# Fitting a nanobody to a YcfA-like protein

An arginine sits on a loop of our target, a YcfA-like protein, bringing a positive charge to a site that also takes in neighbouring helices. The binder is a nanobody. Every structure and binding effect here comes from computation, with nothing measured.

Target: MSRLPTLSGRELVSILQRLGYAVVRQRGSHMRLRHPTDPSRKPTTVPDHRELKPGTLHAILRDAALTVEQLREML

Starting nanobody: DVQLQESGGGLVQAGGSLRLSCAASGSGGKIYIMGWWRQAPGKEREFVARIFGESDTYLADSVKGRFTISIDSAENTLALQMNRLKPEDTAVYYCFAVSRELYWGQGTQVTVSS

Numbering runs sequentially along each chain, without an antibody scheme. That arginine, target R41, starts near the binder's R50. Each step modifies the incumbent, the best design so far.

## 1. Position 52

With F to I at position 52, the target is predicted to be engaged worse than by the starting design. In CDR2, F52 rests against the target's helical Q70 and M74. Isoleucine may be too small to replace that ring, though the variant cannot be placed reliably. F52 stays.

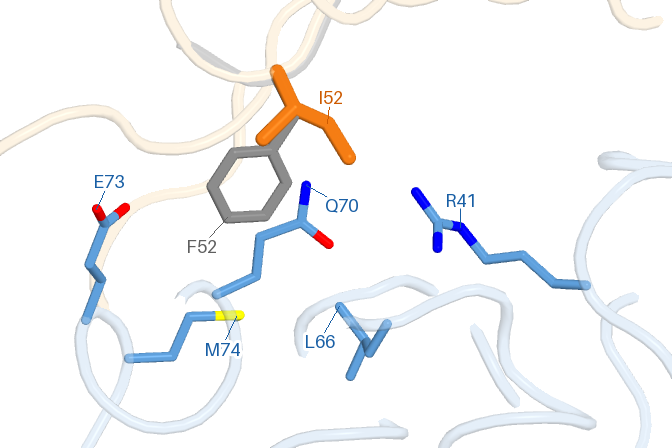
F to I at position 52, overlaid on the incumbent's pose, with the old side chain gray, the new one orange, and target R41, L66, Q70, E73 and M74 blue. Dashes in these pictures mark polar contacts in a single prediction; the text counts only contacts that most of the models share.

## 2. Positions 99 and 100

With S to I at position 99 and R to K at position 100, predicted affinity falls. In CDR3, the backbone of S99 hydrogen-bonds to target R18, which R100 only grazes. The variant has no dependable structure, and neither substitution can be singled out. Both are dropped.

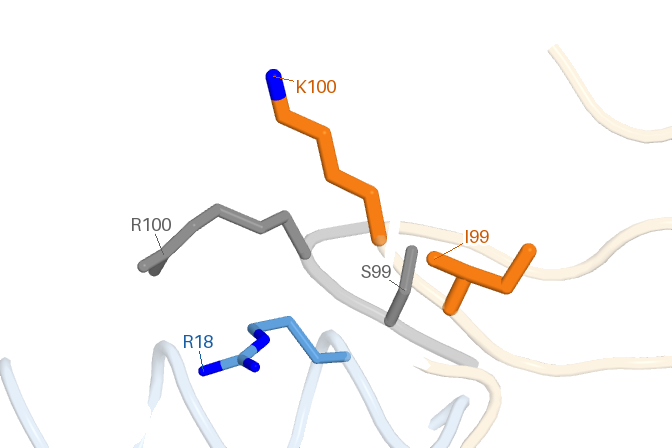
S to I at position 99 and R to K at position 100, beside target R18.

## 3. Positions 32 and 52

Introduced together, Y to N at position 32 and F to Y at position 52 produce a large loss in predicted binding. Y32, in CDR1, lies against target E73 and M74 and hydrogen-bonds to E73's backbone. Losing that ring could hurt, as could adding a hydroxyl at 52, but the new contacts are uncertain. Neither is kept.

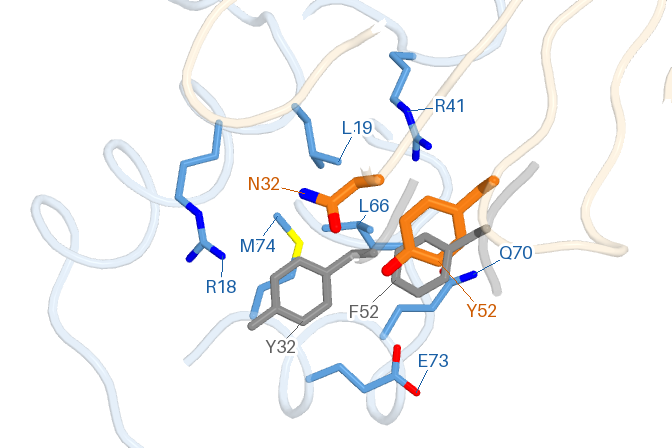
Y to N at position 32 and F to Y at position 52, with target R18, L19, R41, L66, Q70, E73 and M74.

## 4. Position 58

After Y to G at position 58, modelled binding deteriorates sharply. This CDR2 tyrosine covers P39 and S40 in the target's loop. No trustworthy pose emerges, but glycine, lacking a side chain, presumably forfeits that packing. Y58 stays.

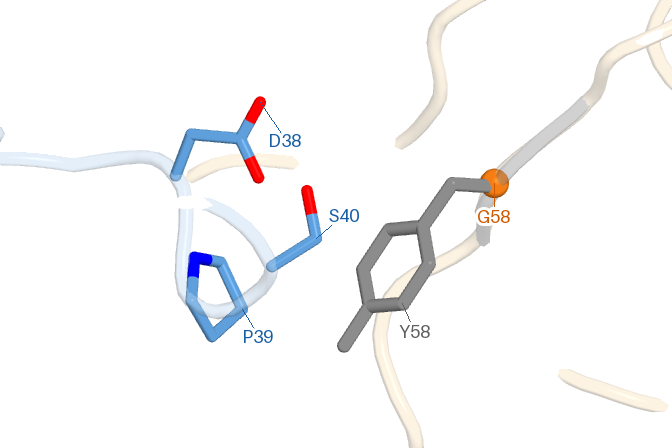
Y to G at position 58, overlaid on the incumbent's pose near target D38, P39 and S40.

## 5. Position 52

Against the incumbent, F to W at position 52 likely wins on predicted binding. Tryptophan keeps the contacts with target Q70 and M74, reaches L66 and E73, and hydrogen-bonds to E73. Its broader ring system and NH donor plausibly suit this partly greasy, partly polar patch.

Elsewhere, binder K30 gains a salt bridge to target E73, and binder R50 settles against target R41. W52 is carried forward.

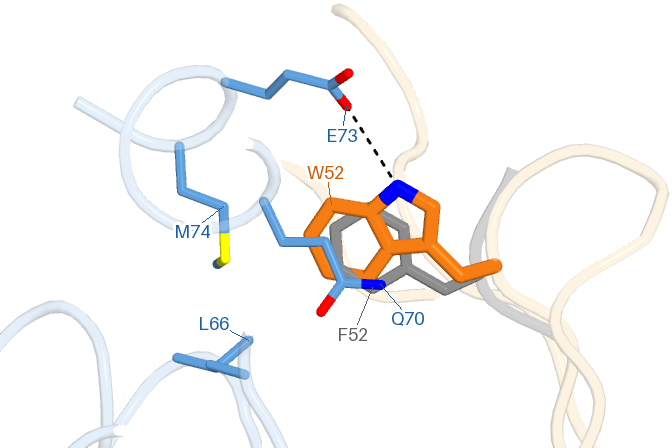
F to W at position 52, among target L66, Q70, E73 and M74.

## 6. Position 58

Introducing Y to R at position 58 greatly lowers predicted affinity. Where the arginine would sit is unclear. Aromatic rings stack well on proline, so a flexible, charged chain is probably a poor replacement over target P39 and S40. The incumbent stands.

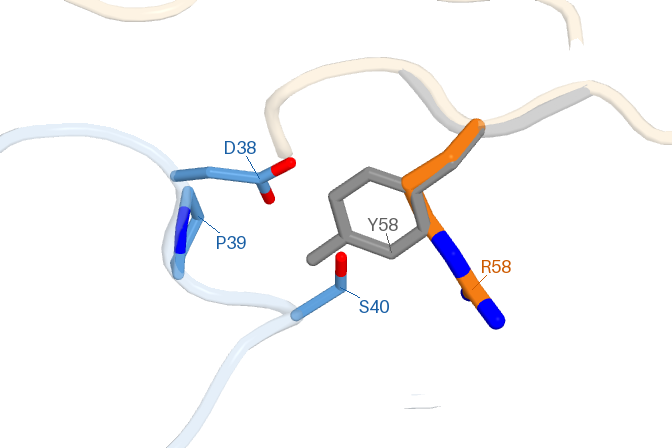
Y to R at position 58, overlaid on the incumbent's pose near target D38, P39 and S40.

## 7. Position 99

With S to Q at position 99, the target is expected to be engaged less well. The backbone hydrogen bond to target R18 survives, but packing is lost between binder R50 and target R41, and between binder W52 and target E73. The longer side chain may shift how the nanobody sits. S99 remains.

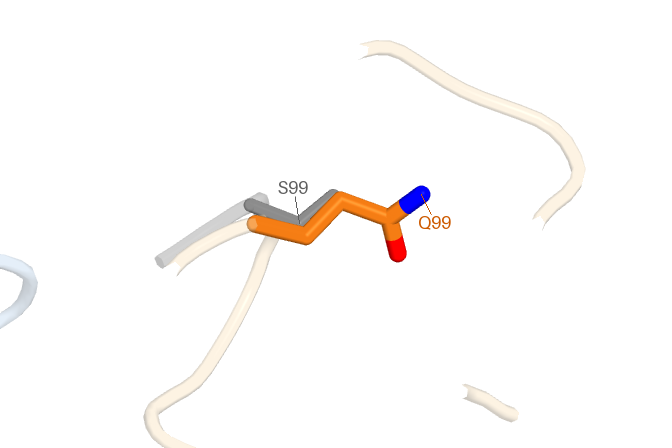
S to Q at position 99, with no target residue near enough to draw.

## 8. Positions 32 and 58

With Y to E at both positions 32 and 58, computed affinity falls steeply. One ring leaves target E73 and M74, the other P39 and S40. The new carboxylates might also be repelled by target E73 and D38, although the variant's placement is unresolved and the effects cannot be separated. Both tyrosines stay.

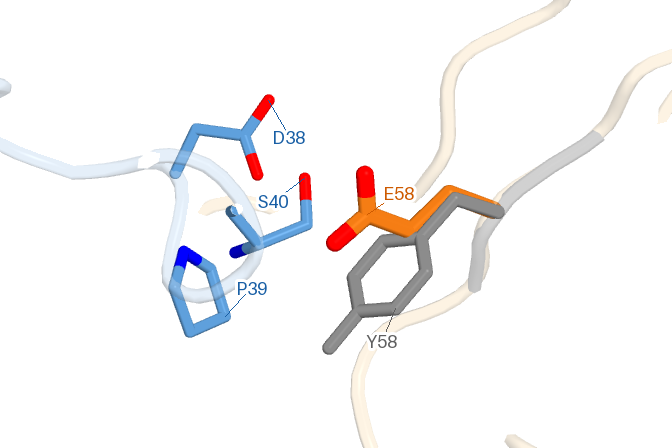
Y to E at position 58, overlaid on the incumbent's pose near target D38, P39 and S40.

## 9. Positions 32 and 102

Introduced into the incumbent, Y to F at position 32 and L to K at position 102 produce a loss in predicted binding. F32 still meets target E73 and M74 but lacks the hydrogen bond. In CDR3, K102 leans on target R18, where leucine skimmed R18 and G20. Binder R50 and W52 lose the same packing as in step 7. This step alone cannot apportion the cost, and the pair is discarded.

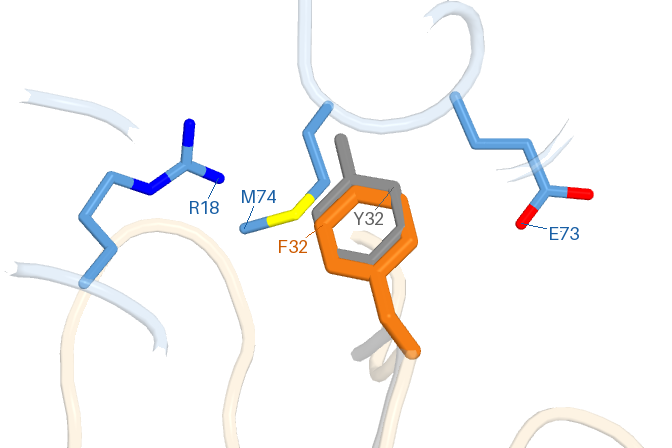
Y to F at position 32, with target R18, E73 and M74.

## 10. Position 98

After V to I at position 98, computed binding deteriorates. In the incumbent, this CDR3 valine only brushes target R18, L19 and M74. Isoleucine makes fuller contact with L19, but binder R50 and W52 again lose packing on target R41 and E73, respectively. Extra bulk may nudge the interface out of register. V98 stays.

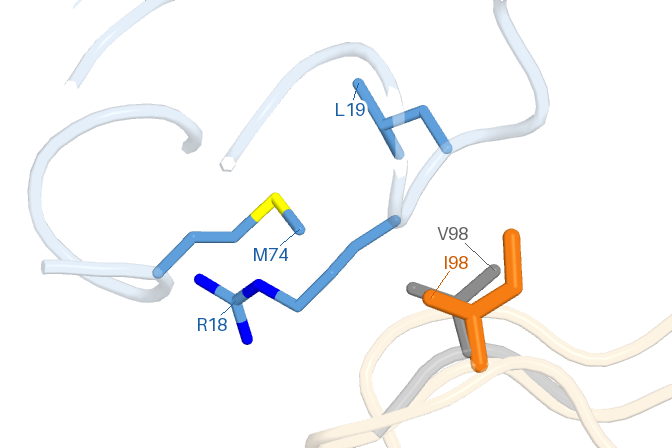
V to I at position 98, facing target R18, L19 and M74.

## 11. Position 98

Against the incumbent, V to E at position 98 likely loses on predicted binding. Glutamate also presses against target L19, with the same losses elsewhere. Since greasy and charged replacements behave alike, size may be the shared problem. Valine is retained.

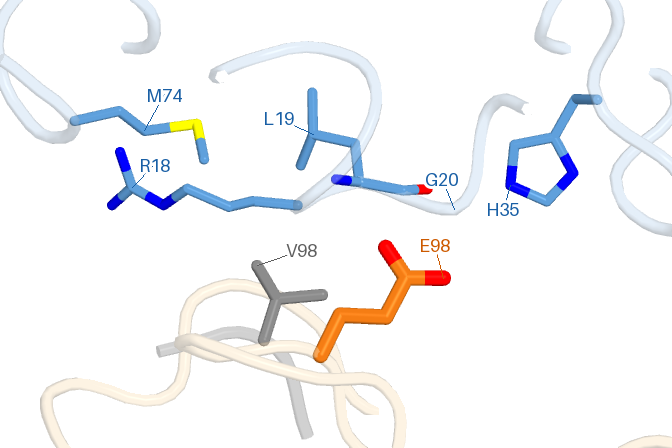
V to E at position 98, with target R18, L19, G20, H35 and M74.

## 12. Position 33

Introducing I to E at position 33 greatly raises predicted affinity. The CDR1 isoleucine hardly reaches target L19 and R41, whereas glutamate forms a salt bridge with R41. That arginine has been sitting near the binder's own positive R50, so an acid here plausibly both adds attraction and eases repulsion. E33 joins W52 in the incumbent.

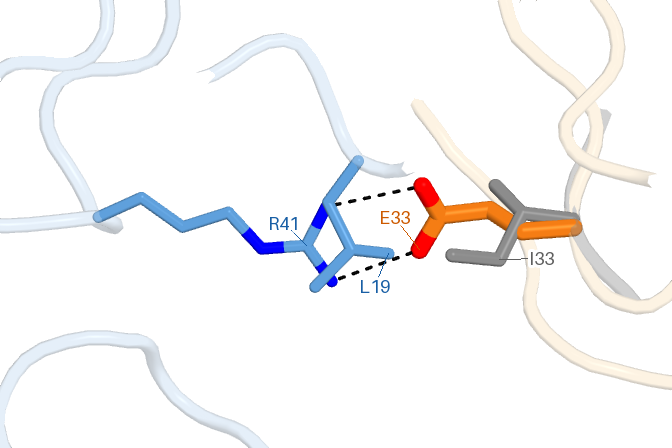
I to E at position 33, beside target L19 and R41.

## 13. Position 32

With Y to R at position 32, the target is predicted to be engaged worse. Arginine preserves the packing on target E73 and M74 and the hydrogen bond to E73's backbone, while binder V98 gains contact with target M74. These contacts do not explain the loss. Y32 stays.

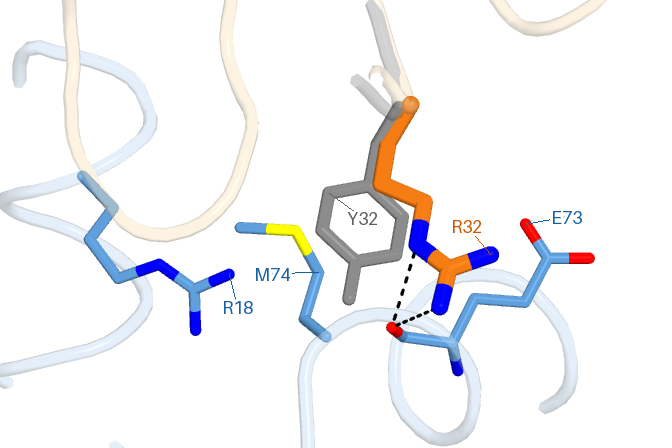
Y to R at position 32, with target R18, E73 and M74.

## 14. Positions 100 and 102

With R to N at position 100 and L to Y at position 102, modelled affinity rises. R100 by now makes a backbone hydrogen bond to target R18, which N100 merely grazes. Y102, however, spreads across target R18, L19 and G20, where leucine made only glancing contact. In the binder's framework, W37 regains packing on target T37, and F47 forms a backbone-to-backbone hydrogen bond with it.

The added ring is a tempting explanation, but neither substitution is tested alone. Both are carried forward.

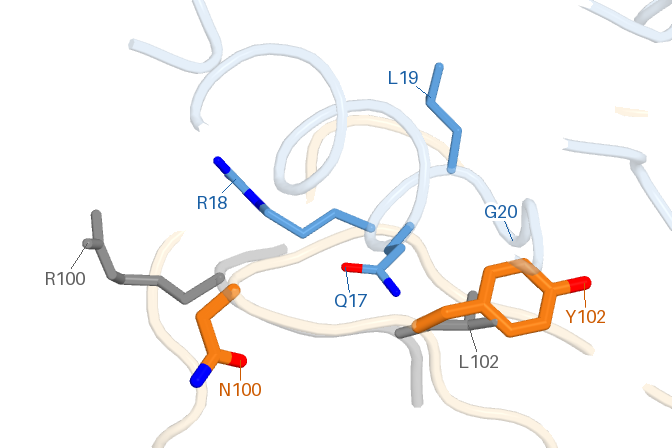
R to N at position 100 and L to Y at position 102, near target Q17, R18, L19 and G20.

## 15. Positions 32 and 102

Introduced together, Y to K at position 32 and Y to M at position 102 produce a large loss in computed binding. K32 stays against target E73 and M74 without the hydrogen bond, and M102 keeps target L19 and G20 but releases R18. The framework contacts just gained with target T37 vanish. Extra packing by binder W52 and V98 apparently cannot compensate. Either substitution could be responsible, and neither is kept.

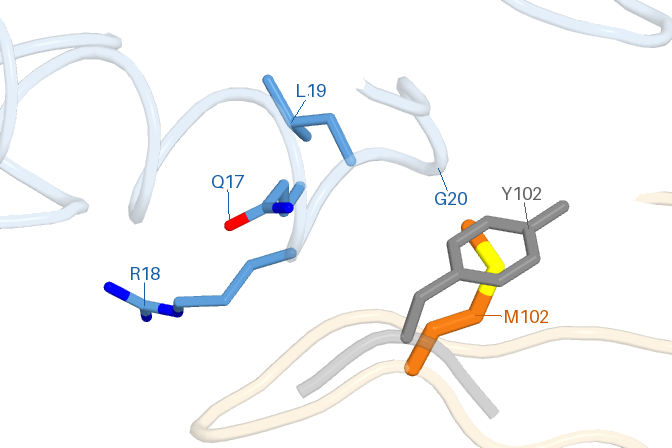
Y to M at position 102, near target Q17, R18, L19 and G20.

## 16. Position 30

After K to R at position 30, predicted binding remains comparable. The CDR1 lysine now scarcely reaches target E73, while arginine forms a salt bridge with it. The cost of pulling those charges from water may cancel the attraction. K30 stays.

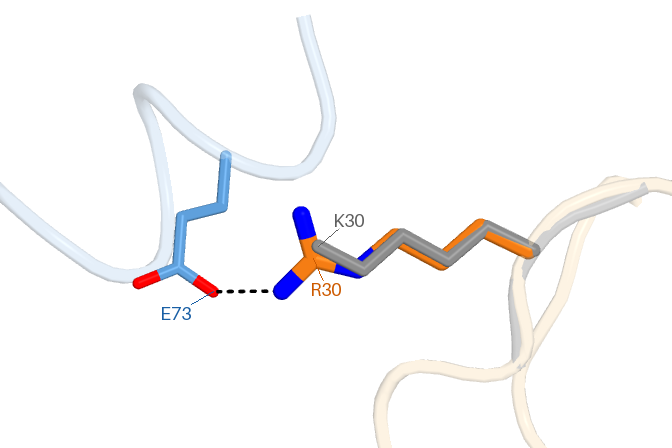
K to R at position 30, beside target E73.

## 17. Position 32

Against the incumbent, Y to F at position 32 likely ties on predicted binding. Phenylalanine keeps the packing on target E73 and M74 and gives up the hydrogen bond, suggesting that the ring matters more than the hydroxyl. This also casts suspicion on K102 in step 9, although the incumbent then was different. Y32 remains.

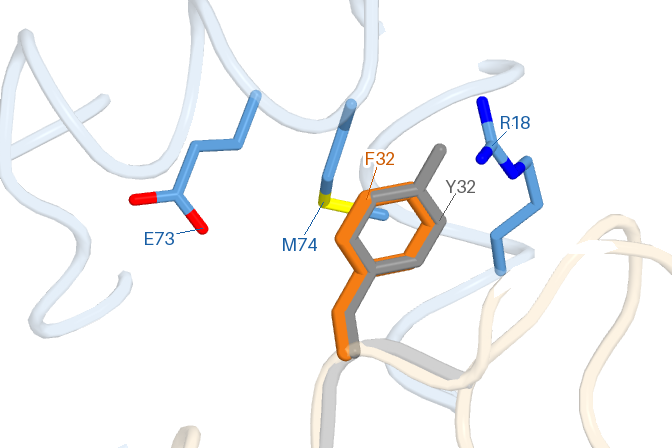
Y to F at position 32, with target R18, E73 and M74.

## The resulting design

The best design comes from step 14. It carries E33, W52, N100 and Y102, and is predicted to bind far better than the start, with a confidently modelled interface.

Final nanobody: DVQLQESGGGLVQAGGSLRLSCAASGSGGKIYEMGWWRQAPGKEREFVARIWGESDTYLADSVKGRFTISIDSAENTLALQMNRLKPEDTAVYYCFAVSNEYYWGQGTQVTVSS

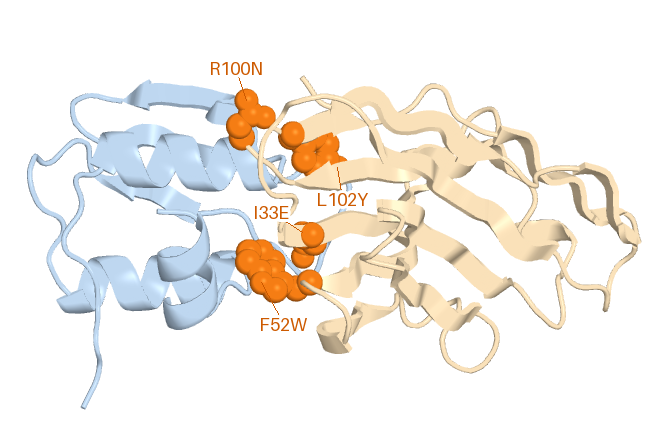
The whole final complex, with the target pale blue, the binder pale orange and side chains that differ from the start as orange spheres.

## What this target wants

The predictions favor an acid at binder position 33 to meet target R41, along with well-placed aromatic rings: tryptophan at 52 against target L66, Q70 and M74, tyrosine or phenylalanine at 32 over target E73 and M74, and tyrosine at 58 by target S40. Tyrosine at 102, covering target R18 to G20, is favored in company with asparagine at 100. The binder's unvaried W37, R45, F47 and R50 hold the target's loop from P36 to R41.

The same predictions argue against removing the rings at 32, 52 or 58, or enlarging the small side chains at 98 and 99, where added bulk appears to cost packing elsewhere.